The target is 4a-hydroxytetrahydrobiopterin dehydratase from Bacteroidota, and the binder is an antibody Fv modelled against a mostly helical patch of its surface.

Target sequence: MWTETDNKLYKKFQFENFSAAFAFMTRVALEAEKMNHHPLWTNVWNTVEIWLSTHDAGNVVTDKDRKLAAAIDQLI

Starting Fv: VH: QVQLQESGPGLVKPSQTLSLTCSFSGFPGDPSKMEFGWIRQPSGKGLEWLAYIDKDGEKSYNPSLKSRLTISKDTSKNQVSLKITSVTAADTAVYFCARGEDYIFRYWGQGTLVTVSS VL: DIQMTQSTSSLSASVGDRVTITCRASQRIGVDIAWYQQKPGKAVKLLIYYTYFLFSGVPSRFSGSGSGTDYTLTISSLQQEDFATYFCQQSYTKHPTFGQGTKLEIK

Modelled complex:
């Protein structure tokens, strides 16, 4: 469930291990590049956190962020 | 406050050109970047997409209508137009204009009925 | 051309029911599906876009799901104002197409 706070869509993902987390991030990177819309994200071991916002719109949430969020959810 | 209002001839004879106009108002932002589409619905039938104009002014058309369609946007008049040439009875429908974004139709007009009859 | 199929043309249901309407695409369309509501004498309304997201002003009893080629619109507790015709639409290509519609009627 993506939450909208501080002008960002946010979601935290946890995986079995680092390899699963990294594979997920690789798939996210491919989706982001197809959309030409990229996340702010962190990874620590099995945990990936993702923040989405649109810089060109003044660093707020737009439908570009929602489309990428939907694509990310379909990877899990 | 946002509004889309279709205007058309009501009745058109076969082989003539159908011209439709959609007046839009109340939408924030730059009209030159606004996207619009036209959709029609014959009586008792489903929705059929006709044409779209995107944020860059690029146009796309339903290929089954064999280039009989022309969409245009006049930002000075806040209007979007559709022309359909060589009409037949199969073109009888309610015609909707819609404010679009990414080929998703976010706001729709009420529609205007066009009947093609002798 | 991507064909969108709503295999059920009409459904009968009662107020308070949970209703699911389905839509199948002729190819994979990812997240690029929208759902619309049409009532006689009223403007068509966007309900759901990008599979999951509610459009502004849409009640939370509406939800969307799906992936690949199979998509659903769900109404968790049907209200009297929800009796209408529902259309799915793909936005995956520059040639959007609609399903044929599912009419939701009072039982």
């Amino acid at each position: 469930m993506w939450t909208e706070t501080d002008n960002k869509l946010y979601k935290k993902f946890q995986f079995e291990n680092f390899s699963a987390a990294f594979a997920f991030m690789t798939r996210v990177a491919l989706e982001a590049e197809k959309m030409n819309h990229h996340p702010l994200w962190t990874n620590v071991w099995n945990t990936v956190e993702i923040w989405l916002s649109t810089h060109d719109a003044g660093n707020v949430v737009t439908d570009k962020d929602r489309k990428l969020a939907a694509a990310i959810d379909q990877l899990i | 406050q946002v509004q889309l209002q279709e205007s058309g001839p009501g009745l058109v004879k076969p082989s003539q050109t159908l011209s439709l106009t959609c007046s839009f108002s109340g939408f924030p932002g730059d009209p030159s970047k606004m996207e619009f589409g036209w959709i029609r619905q014959p009586s008792g039938k489903g929705l059929e997409w006709l044409a779209y104009i995107d944020k860059d002014g690029e146009k796309s058309y339903n290929p089954s209508l064999k280039s009989r369609l022309t969409i245009s946007k006049d930002t000075s008049k806040n209007q979007v137009s559709l022309k359909i040439t060589s009409v037949t009875a199969a073109d009888t429908a309610v015609y909707f204009c819609a404010r679009g974004e990414d080929y998703i139709f976010r706001y729709w007009g009420q529609g205007t009925l066009v009947t093609v009859s002798s | 051309d991507i064909q969108m199929t709503q295999s059920t043309s009409s459904l009968s249901a009662s107020v308070g029911d949970r209703v699911t309407i389905t839509c199948r695409a002729s190819q994979r369309i990812g997240v690029d599906i929208a759902w619309y509501q049409q009532k006689p004498g009223k403007a068509v309304k966007l309900l759901i876009y990008y599979t999951y997201f509610l459009f502004s002003g849409v009640p939370s009893r509406f939800s969307g799901s799906g992936s690949g080629t199979d998509y659903t619109l769900t109404i968790s507790s049907l209200q009297q104002e929800d009796f209408a015709t529902y259309f799915c639409q793909q936005s995956y290509t520059k040639h959007p197409t609609f399903g044929q519609g599912t009419k939701l009627e009072i039982k």

Numbering runs sequentially along each chain and follows no antibody scheme. The site's helical part presents charged Asp63, Arg66, Lys67 and Asp73, small Ala69, Ala70 and Ala71, and polar Gln74. Leu9 on a strand and Trp2 in a loop complete it.

Every structure and outcome here is a computed prediction, plausible but untested by experiment. Each design is compared with the template, the best design so far, which is initially the starting Fv.

Q: What happens on changing light-chain glycine 30 to threonine and aspartate 32 to tyrosine, both in CDR-L1?

A: The design ranks far worse. In the template, the Gly30 backbone hydrogen-bonds to target Gln74, and Asp32 forms a salt bridge with target Lys67. The variant cannot be placed reliably, so its contacts are unknown, and neither substitution can be blamed alone.

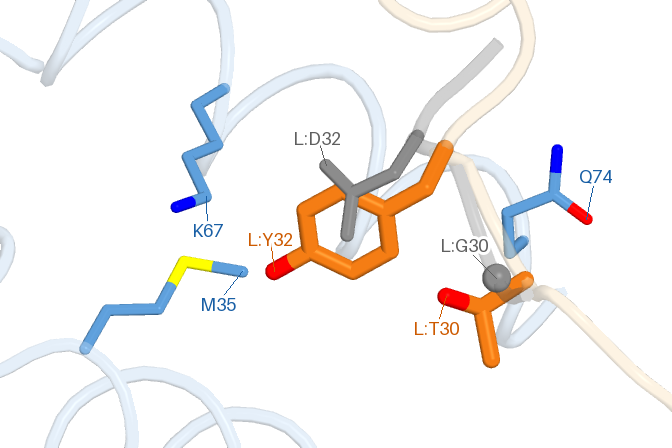
Light-chain glycine 30 to threonine and aspartate 32 to tyrosine, with old side chains gray, new ones orange, and target Met35, Lys67 and Gln74 blue. These views use one predicted model apiece and draw its polar contacts as dashes; the text goes by what most predictions agree on, which may be fewer bonds.

Q: How about heavy-chain arginine 106 to lysine, in CDR-H3?

A: This ranks better and becomes the template. Both residues form a salt bridge with target Asp63, so the contacts do not explain the gain. Lysine's more compact charged group may simply fit this spot more easily.

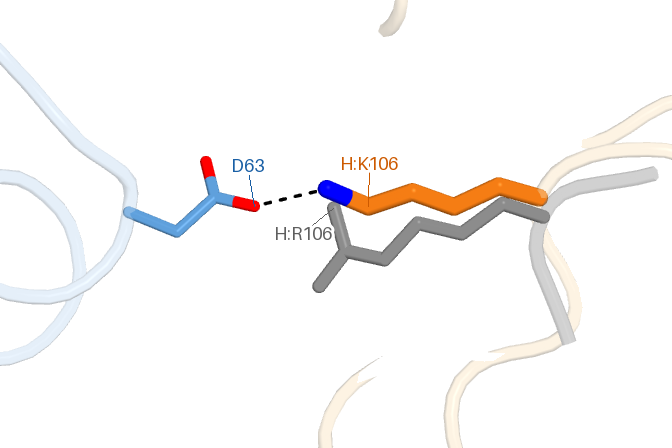
Heavy-chain arginine 106 to lysine, with target Asp63.

Q: What does light-chain tyrosine 49 to lysine do, in the framework beside CDR-L2?

A: The modelled interaction gets much weaker. Tyrosine rests against target Asp63 and hydrogen-bonds to it. Lysine keeps the packing and forms a salt bridge there, but also brings its positive charge near target Arg66. That repulsion, along with losing the ring, probably outweighs the new pairing.

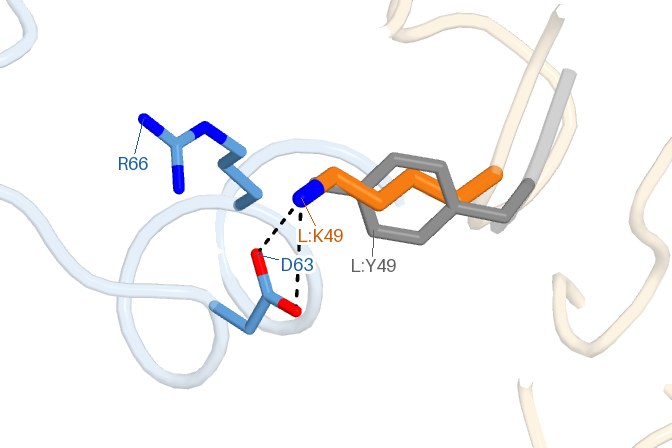
Light-chain tyrosine 49 to lysine, with target Asp63 and Arg66.

Q: And light-chain valine 31 to aspartate, in CDR-L1?

A: It ranks far worse. Valine sits against target Ala70 and Gln74, while the aspartate variant yields no trustworthy structure of the complex. A likely reason is that an alanine surface cannot compensate a carboxylate for the water it sheds.

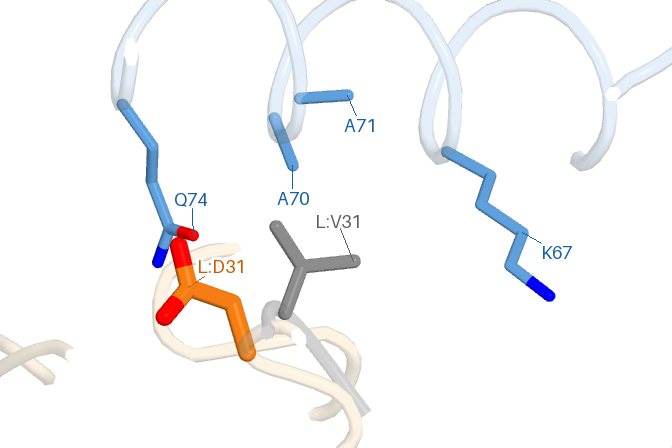
Light-chain valine 31 to aspartate, overlaid on the template's pose, with target Lys67, Ala70, Ala71 and Gln74.

Q: How does light-chain aspartate 32 to tyrosine fare by itself?

A: The design ranks worse. Tyrosine still touches target Lys67, but the salt bridge is gone. Although light-chain Val31 gains contact with target Ala71, packing seems a poor exchange for the charge pair.

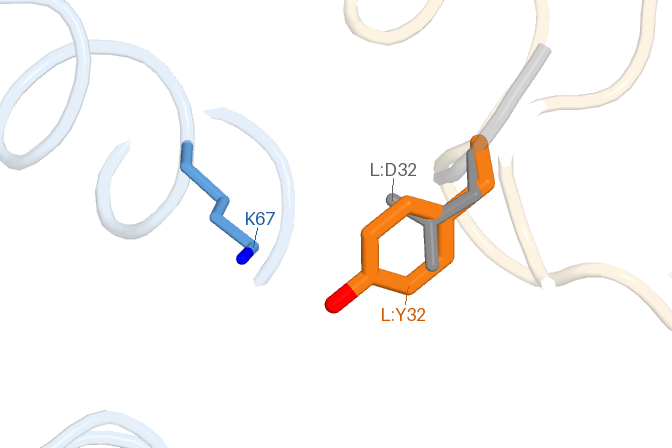
Light-chain aspartate 32 to tyrosine, with target Lys67.

Q: What follows from light-chain tyrosine 49 to proline?

A: The modelled interaction becomes far weaker, and the binder's placement is uncertain. Proline cannot reproduce tyrosine's hydrogen bond to target Asp63, and its constrained backbone may also distort the approach to CDR-L2.

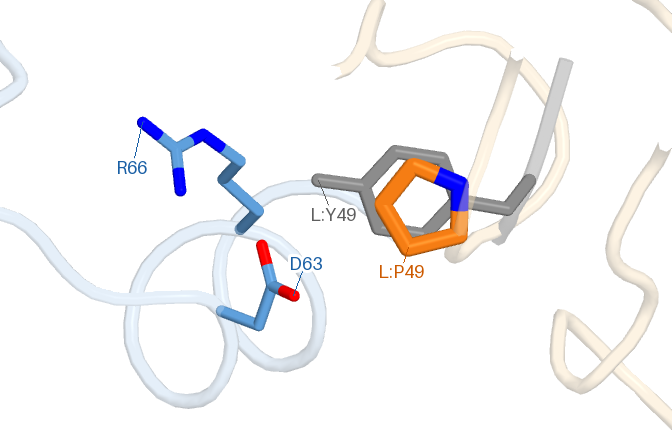
Light-chain tyrosine 49 to proline, with target Asp63 and Arg66.

Q: What about light-chain glycine 30 to asparagine together with valine 31 to tyrosine?

A: The pair ranks much worse. Asn30 only grazes target Gln74, losing the backbone hydrogen bond, while Tyr31 spreads over target Lys67, Ala70, Ala71 and Gln74. Light-chain Asp32 loses its salt bridge, light-chain Tyr52 trades packing on target Ala70 and Gln74 for a hydrogen bond to Asp73, and light-chain Phe53 reaches target Leu9. The extra bulk appears to shift the interface at a net cost.

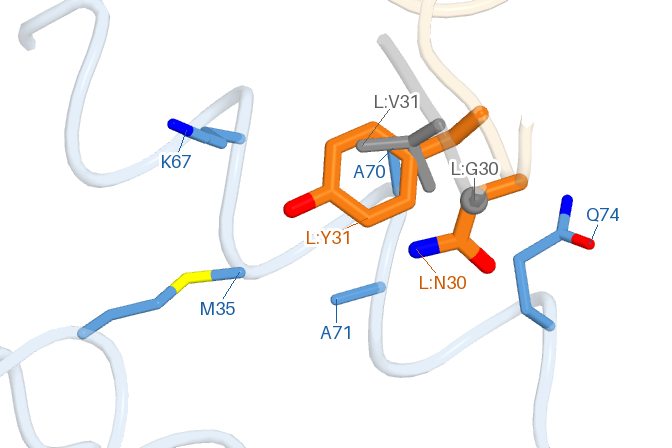
Light-chain glycine 30 to asparagine and valine 31 to tyrosine, with target Lys67, Ala70, Ala71 and Gln74.

Q: How do heavy-chain glutamate 101 to methionine, in CDR-H3, and light-chain tyrosine 52 to phenylalanine, in CDR-L2, combine?

A: Together they rank worse. Methionine replaces a like-charge encounter with target Asp63 by packing against it, and phenylalanine keeps tyrosine's contacts with target Ala70 and Gln74. Light-chain Val31 also picks up target Lys67 and Ala71. These changes look harmless or helpful, leaving the result unexplained.

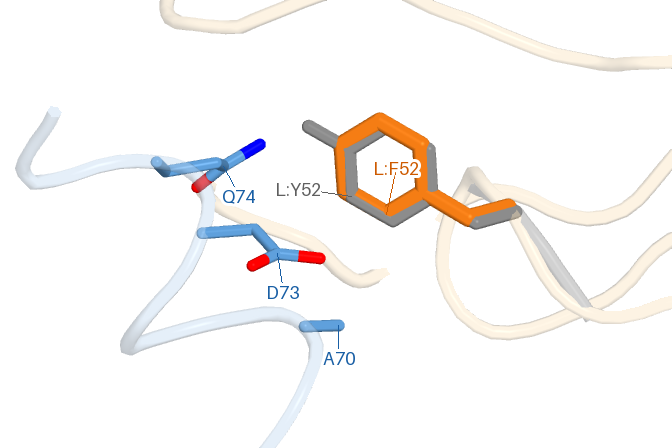
Light-chain tyrosine 52 to phenylalanine, with target Ala70, Asp73 and Gln74.

Q: What comes of light-chain tyrosine 49 to aspartate plus threonine 51 to arginine, the latter in CDR-L2?

A: This design ranks far below the template and has no dependable pose. Thr51 hardly contacts target Gln74, whereas Tyr49 engages target Asp63 directly. An aspartate there could repel Asp63, though the bulky arginine may share the blame.

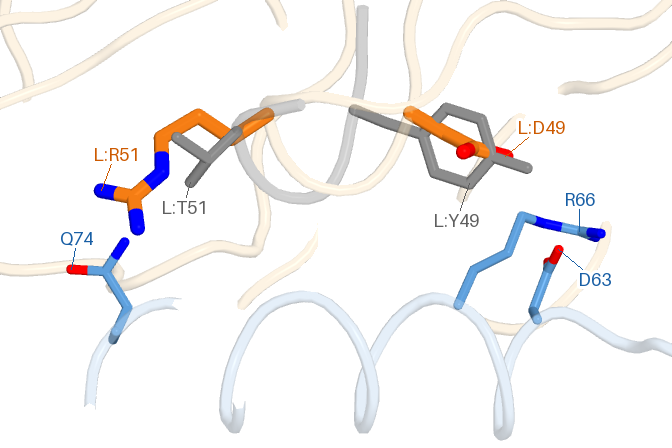
Light-chain tyrosine 49 to aspartate and threonine 51 to arginine, with target Asp63, Arg66 and Gln74.

Q: What about light-chain tyrosine 52 to isoleucine with phenylalanine 53 to tryptophan, both in CDR-L2?

A: The modelled interaction gets stronger, and both substitutions enter the template. Phe53 lies against target Arg66, Ala69 and Ala70. Tryptophan gives up Ala70 but reaches target Trp2 and Leu9, and hydrogen-bonds to the Arg66 backbone. Ile52 keeps target Ala70 and loses Gln74, while light-chain Val31 adds target Lys67 and Ala71. Tryptophan's larger ring and NH donor plausibly drive the gain, but this design does not isolate them.

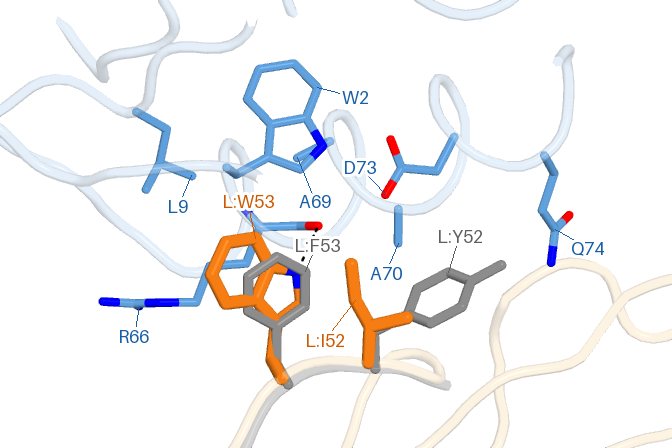
Light-chain tyrosine 52 to isoleucine and phenylalanine 53 to tryptophan, with target Trp2, Leu9, Arg66, Ala69, Ala70 and Gln74.

Q: Where does light-chain tyrosine 50 to phenylalanine, in CDR-L2, land?

A: It ranks about level, and the template keeps tyrosine. Either ring covers target Asp63, Arg66 and Lys67, suggesting that the hydroxyl adds little. Heavy-chain Asp102 loses its salt bridge to target Lys67 without an evident penalty.

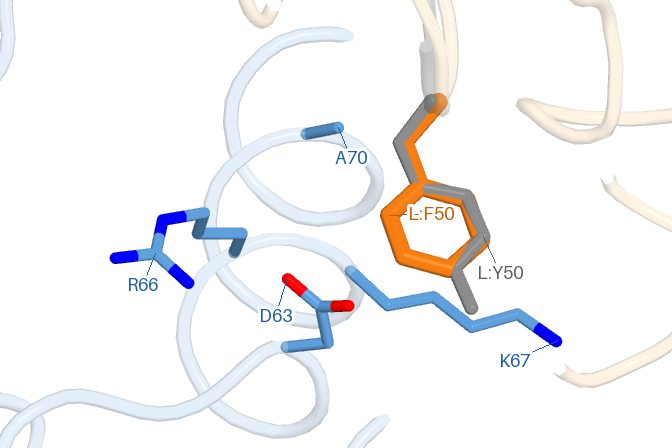
Light-chain tyrosine 50 to phenylalanine, with target Asp63, Arg66, Lys67 and Ala70.

Q: What happens with heavy-chain tyrosine 103 to leucine, in CDR-H3, and light-chain isoleucine 52 to tyrosine?

A: The design ranks better, and both are carried forward. The restored Tyr52 keeps contact with target Ala70 and now also meets Asp73, hydrogen-bonding to it as isoleucine cannot. Light-chain Trp53 lets go of target Trp2. Neither residue at heavy-chain 103 touches the target consistently, so the new bond is the more visible explanation, although leucine could help indirectly.

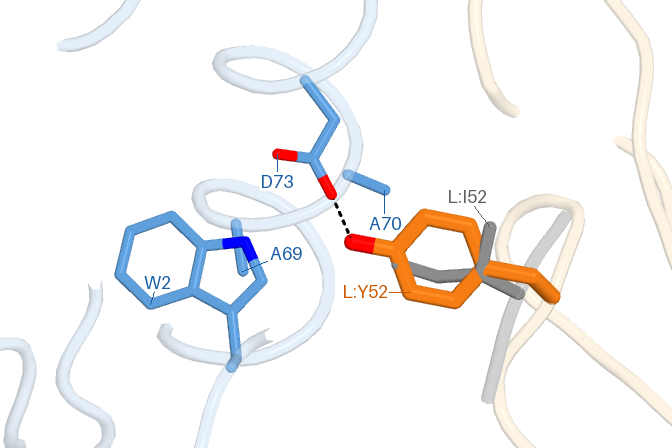
Light-chain isoleucine 52 to tyrosine, with target Trp2, Ala69, Ala70 and Asp73.

Q: And light-chain isoleucine 33 to valine, in CDR-L1, alongside tyrosine 52 to isoleucine?

A: The modelled interaction weakens. Ile52 retains target Ala70 but loses both the packing and the hydrogen bond with Asp73. Light-chain 33 has no lasting target contact before or after. This again points toward tyrosine at 52, though the valine may contribute to the drop.

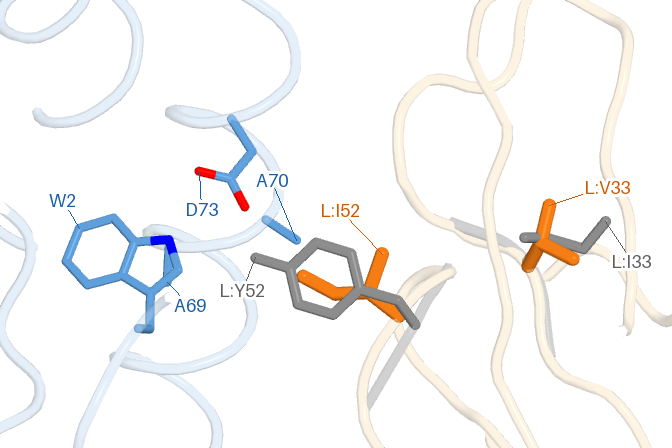
Light-chain isoleucine 33 to valine and tyrosine 52 to isoleucine, with target Ala70 and Asp73.

Q: How do light-chain tyrosine 50 to leucine and tyrosine 52 to glutamate fare together?

A: They rank worse. Leu50 touches target Arg66 and Lys67 but no longer Asp63. Glu52 still lies against target Ala70 and Asp73, but replaces the hydrogen bond with a probably repulsive meeting of negative charges. Heavy-chain Asp102 also loses its salt bridge, while light-chain Trp53 regains target Trp2.

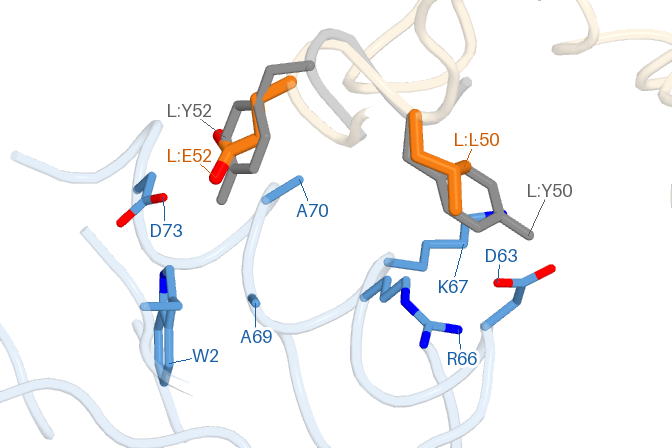
Light-chain tyrosine 50 to leucine and tyrosine 52 to glutamate, with target Asp63, Arg66, Lys67, Ala70 and Asp73.

Q: What is the effect of light-chain tryptophan 53 to lysine?

A: The modelled interaction gets far weaker. Lysine still touches target Arg66, but sets a like charge beside it and loses the backbone hydrogen bond and the contact with target Leu9. Light-chain Tyr52 also slips from target Asp73 to Gln74. A large, uncharged ring seems much better suited here.

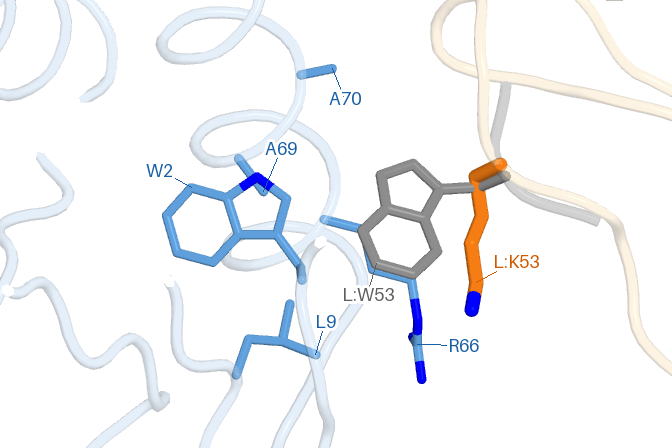
Light-chain tryptophan 53 to lysine, with target Trp2, Leu9, Arg66, Ala69 and Ala70.

Q: What about light-chain aspartate 32 to glutamine?

A: This ranks worse. Glutamine rests against target Lys67 but, being neutral, cannot form the salt bridge. Tyrosine shows the same pattern, so the negative charge is probably what counts at this position.

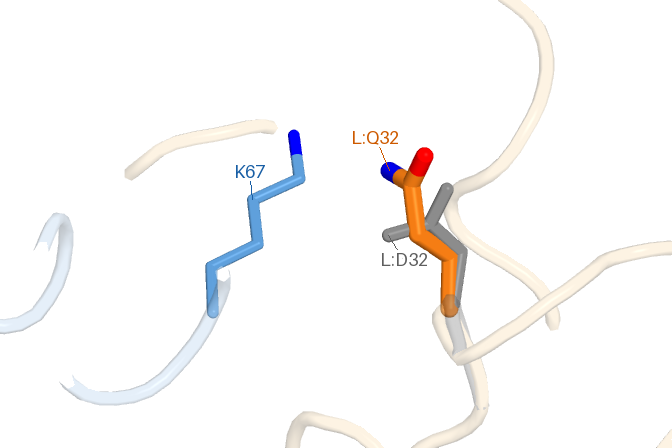
Light-chain aspartate 32 to glutamine, with target Lys67.

Q: How does light-chain tyrosine 52 to lysine compare?

A: The modelled interaction is weaker. Lysine keeps target Ala70 and forms a salt bridge with Asp73, in place of tyrosine's packing and hydrogen bond there. A charge pair on a flexible side chain may be worth less than a rigid ring that does both jobs.

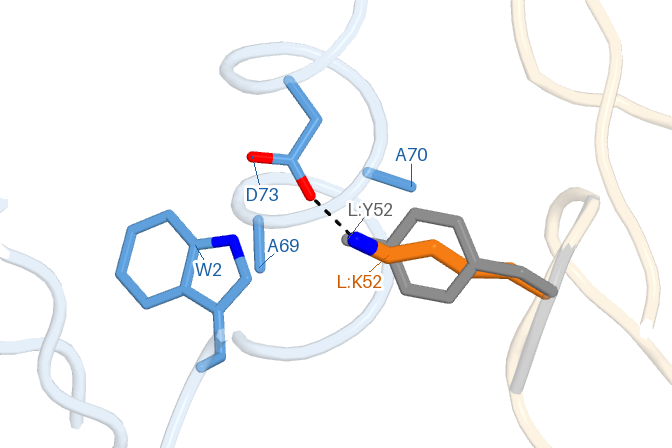
Light-chain tyrosine 52 to lysine, with target Ala70 and Asp73.

Q: What results from heavy-chain aspartate 102 to tryptophan, in CDR-H3, with light-chain tyrosine 52 to valine?

A: The design ranks far worse. Trp102 leans on target Lys64 instead of forming a salt bridge with Lys67. The short Val52 scarcely reaches target Ala70 and loses Asp73 altogether. Both losses may matter, and their shares cannot be separated.

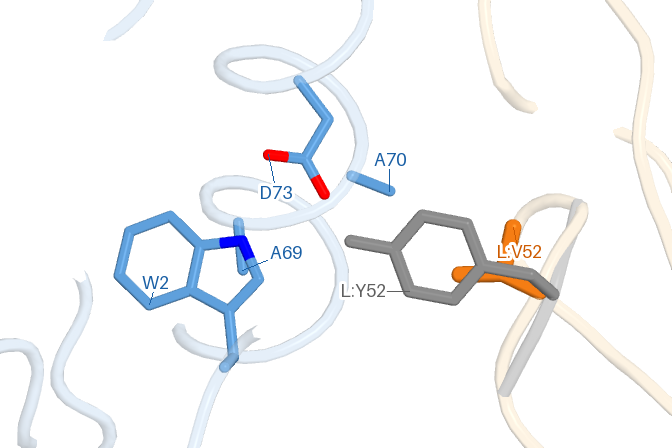
Light-chain tyrosine 52 to valine, with target Ala70 and Asp73.

The best design overall carries heavy-chain arginine 106 to lysine, heavy-chain tyrosine 103 to leucine and light-chain phenylalanine 53 to tryptophan, with light-chain 52 back at its starting tyrosine. It ranks far better than the starting Fv, and its interface is predicted with confidence.

Its sequence: VH: QVQLQESGPGLVKPSQTLSLTCSFSGFPGDPSKMEFGWIRQPSGKGLEWLAYIDKDGEKSYNPSLKSRLTISKDTSKNQVSLKITSVTAADTAVYFCARGEDLIFKYWGQGTLVTVSS VL: DIQMTQSTSSLSASVGDRVTITCRASQRIGVDIAWYQQKPGKAVKLLIYYTYWLFSGVPSRFSGSGSGTDYTLTISSLQQEDFATYFCQQSYTKHPTFGQGTKLEIK

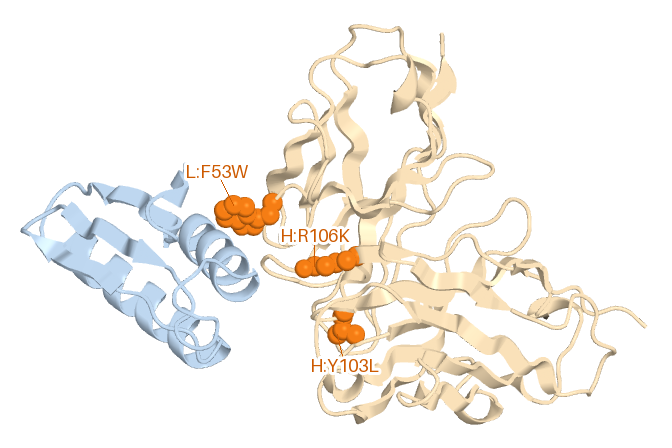
The whole final complex, with the target pale blue, the binder pale orange and side chains that differ from the start as orange spheres.

Against this target, the predictions favor a row of light-chain aromatics along the helix. Tyr49 hydrogen-bonds to target Asp63, and tyrosine or phenylalanine at light-chain 50 covers target Asp63, Arg66 and Lys67. Light-chain Tyr52 spans target Ala70 and Asp73, while light-chain Trp53 reaches target Leu9 and the Arg66 backbone. In CDR-L1, they favor the compact pair of Gly30 and Val31 near target Gln74 and the alanines, and a negative Asp32 facing target Lys67.

From the heavy chain, the predictions prefer lysine to arginine at 106, opposite target Asp63. Heavy-chain Asp102 offers target Lys67 another salt bridge, of less certain value, and any benefit from heavy-chain Leu103 is probably indirect.

They disfavor neutralizing light-chain Asp32, enlarging light-chain 30 and 31 together, and putting proline at light-chain 49. Every design with a new charge at light-chain 31, 49, 52 or 53 also ranks worse, even when it forms a salt bridge, so those positions appear best served by uncharged side chains that pack well.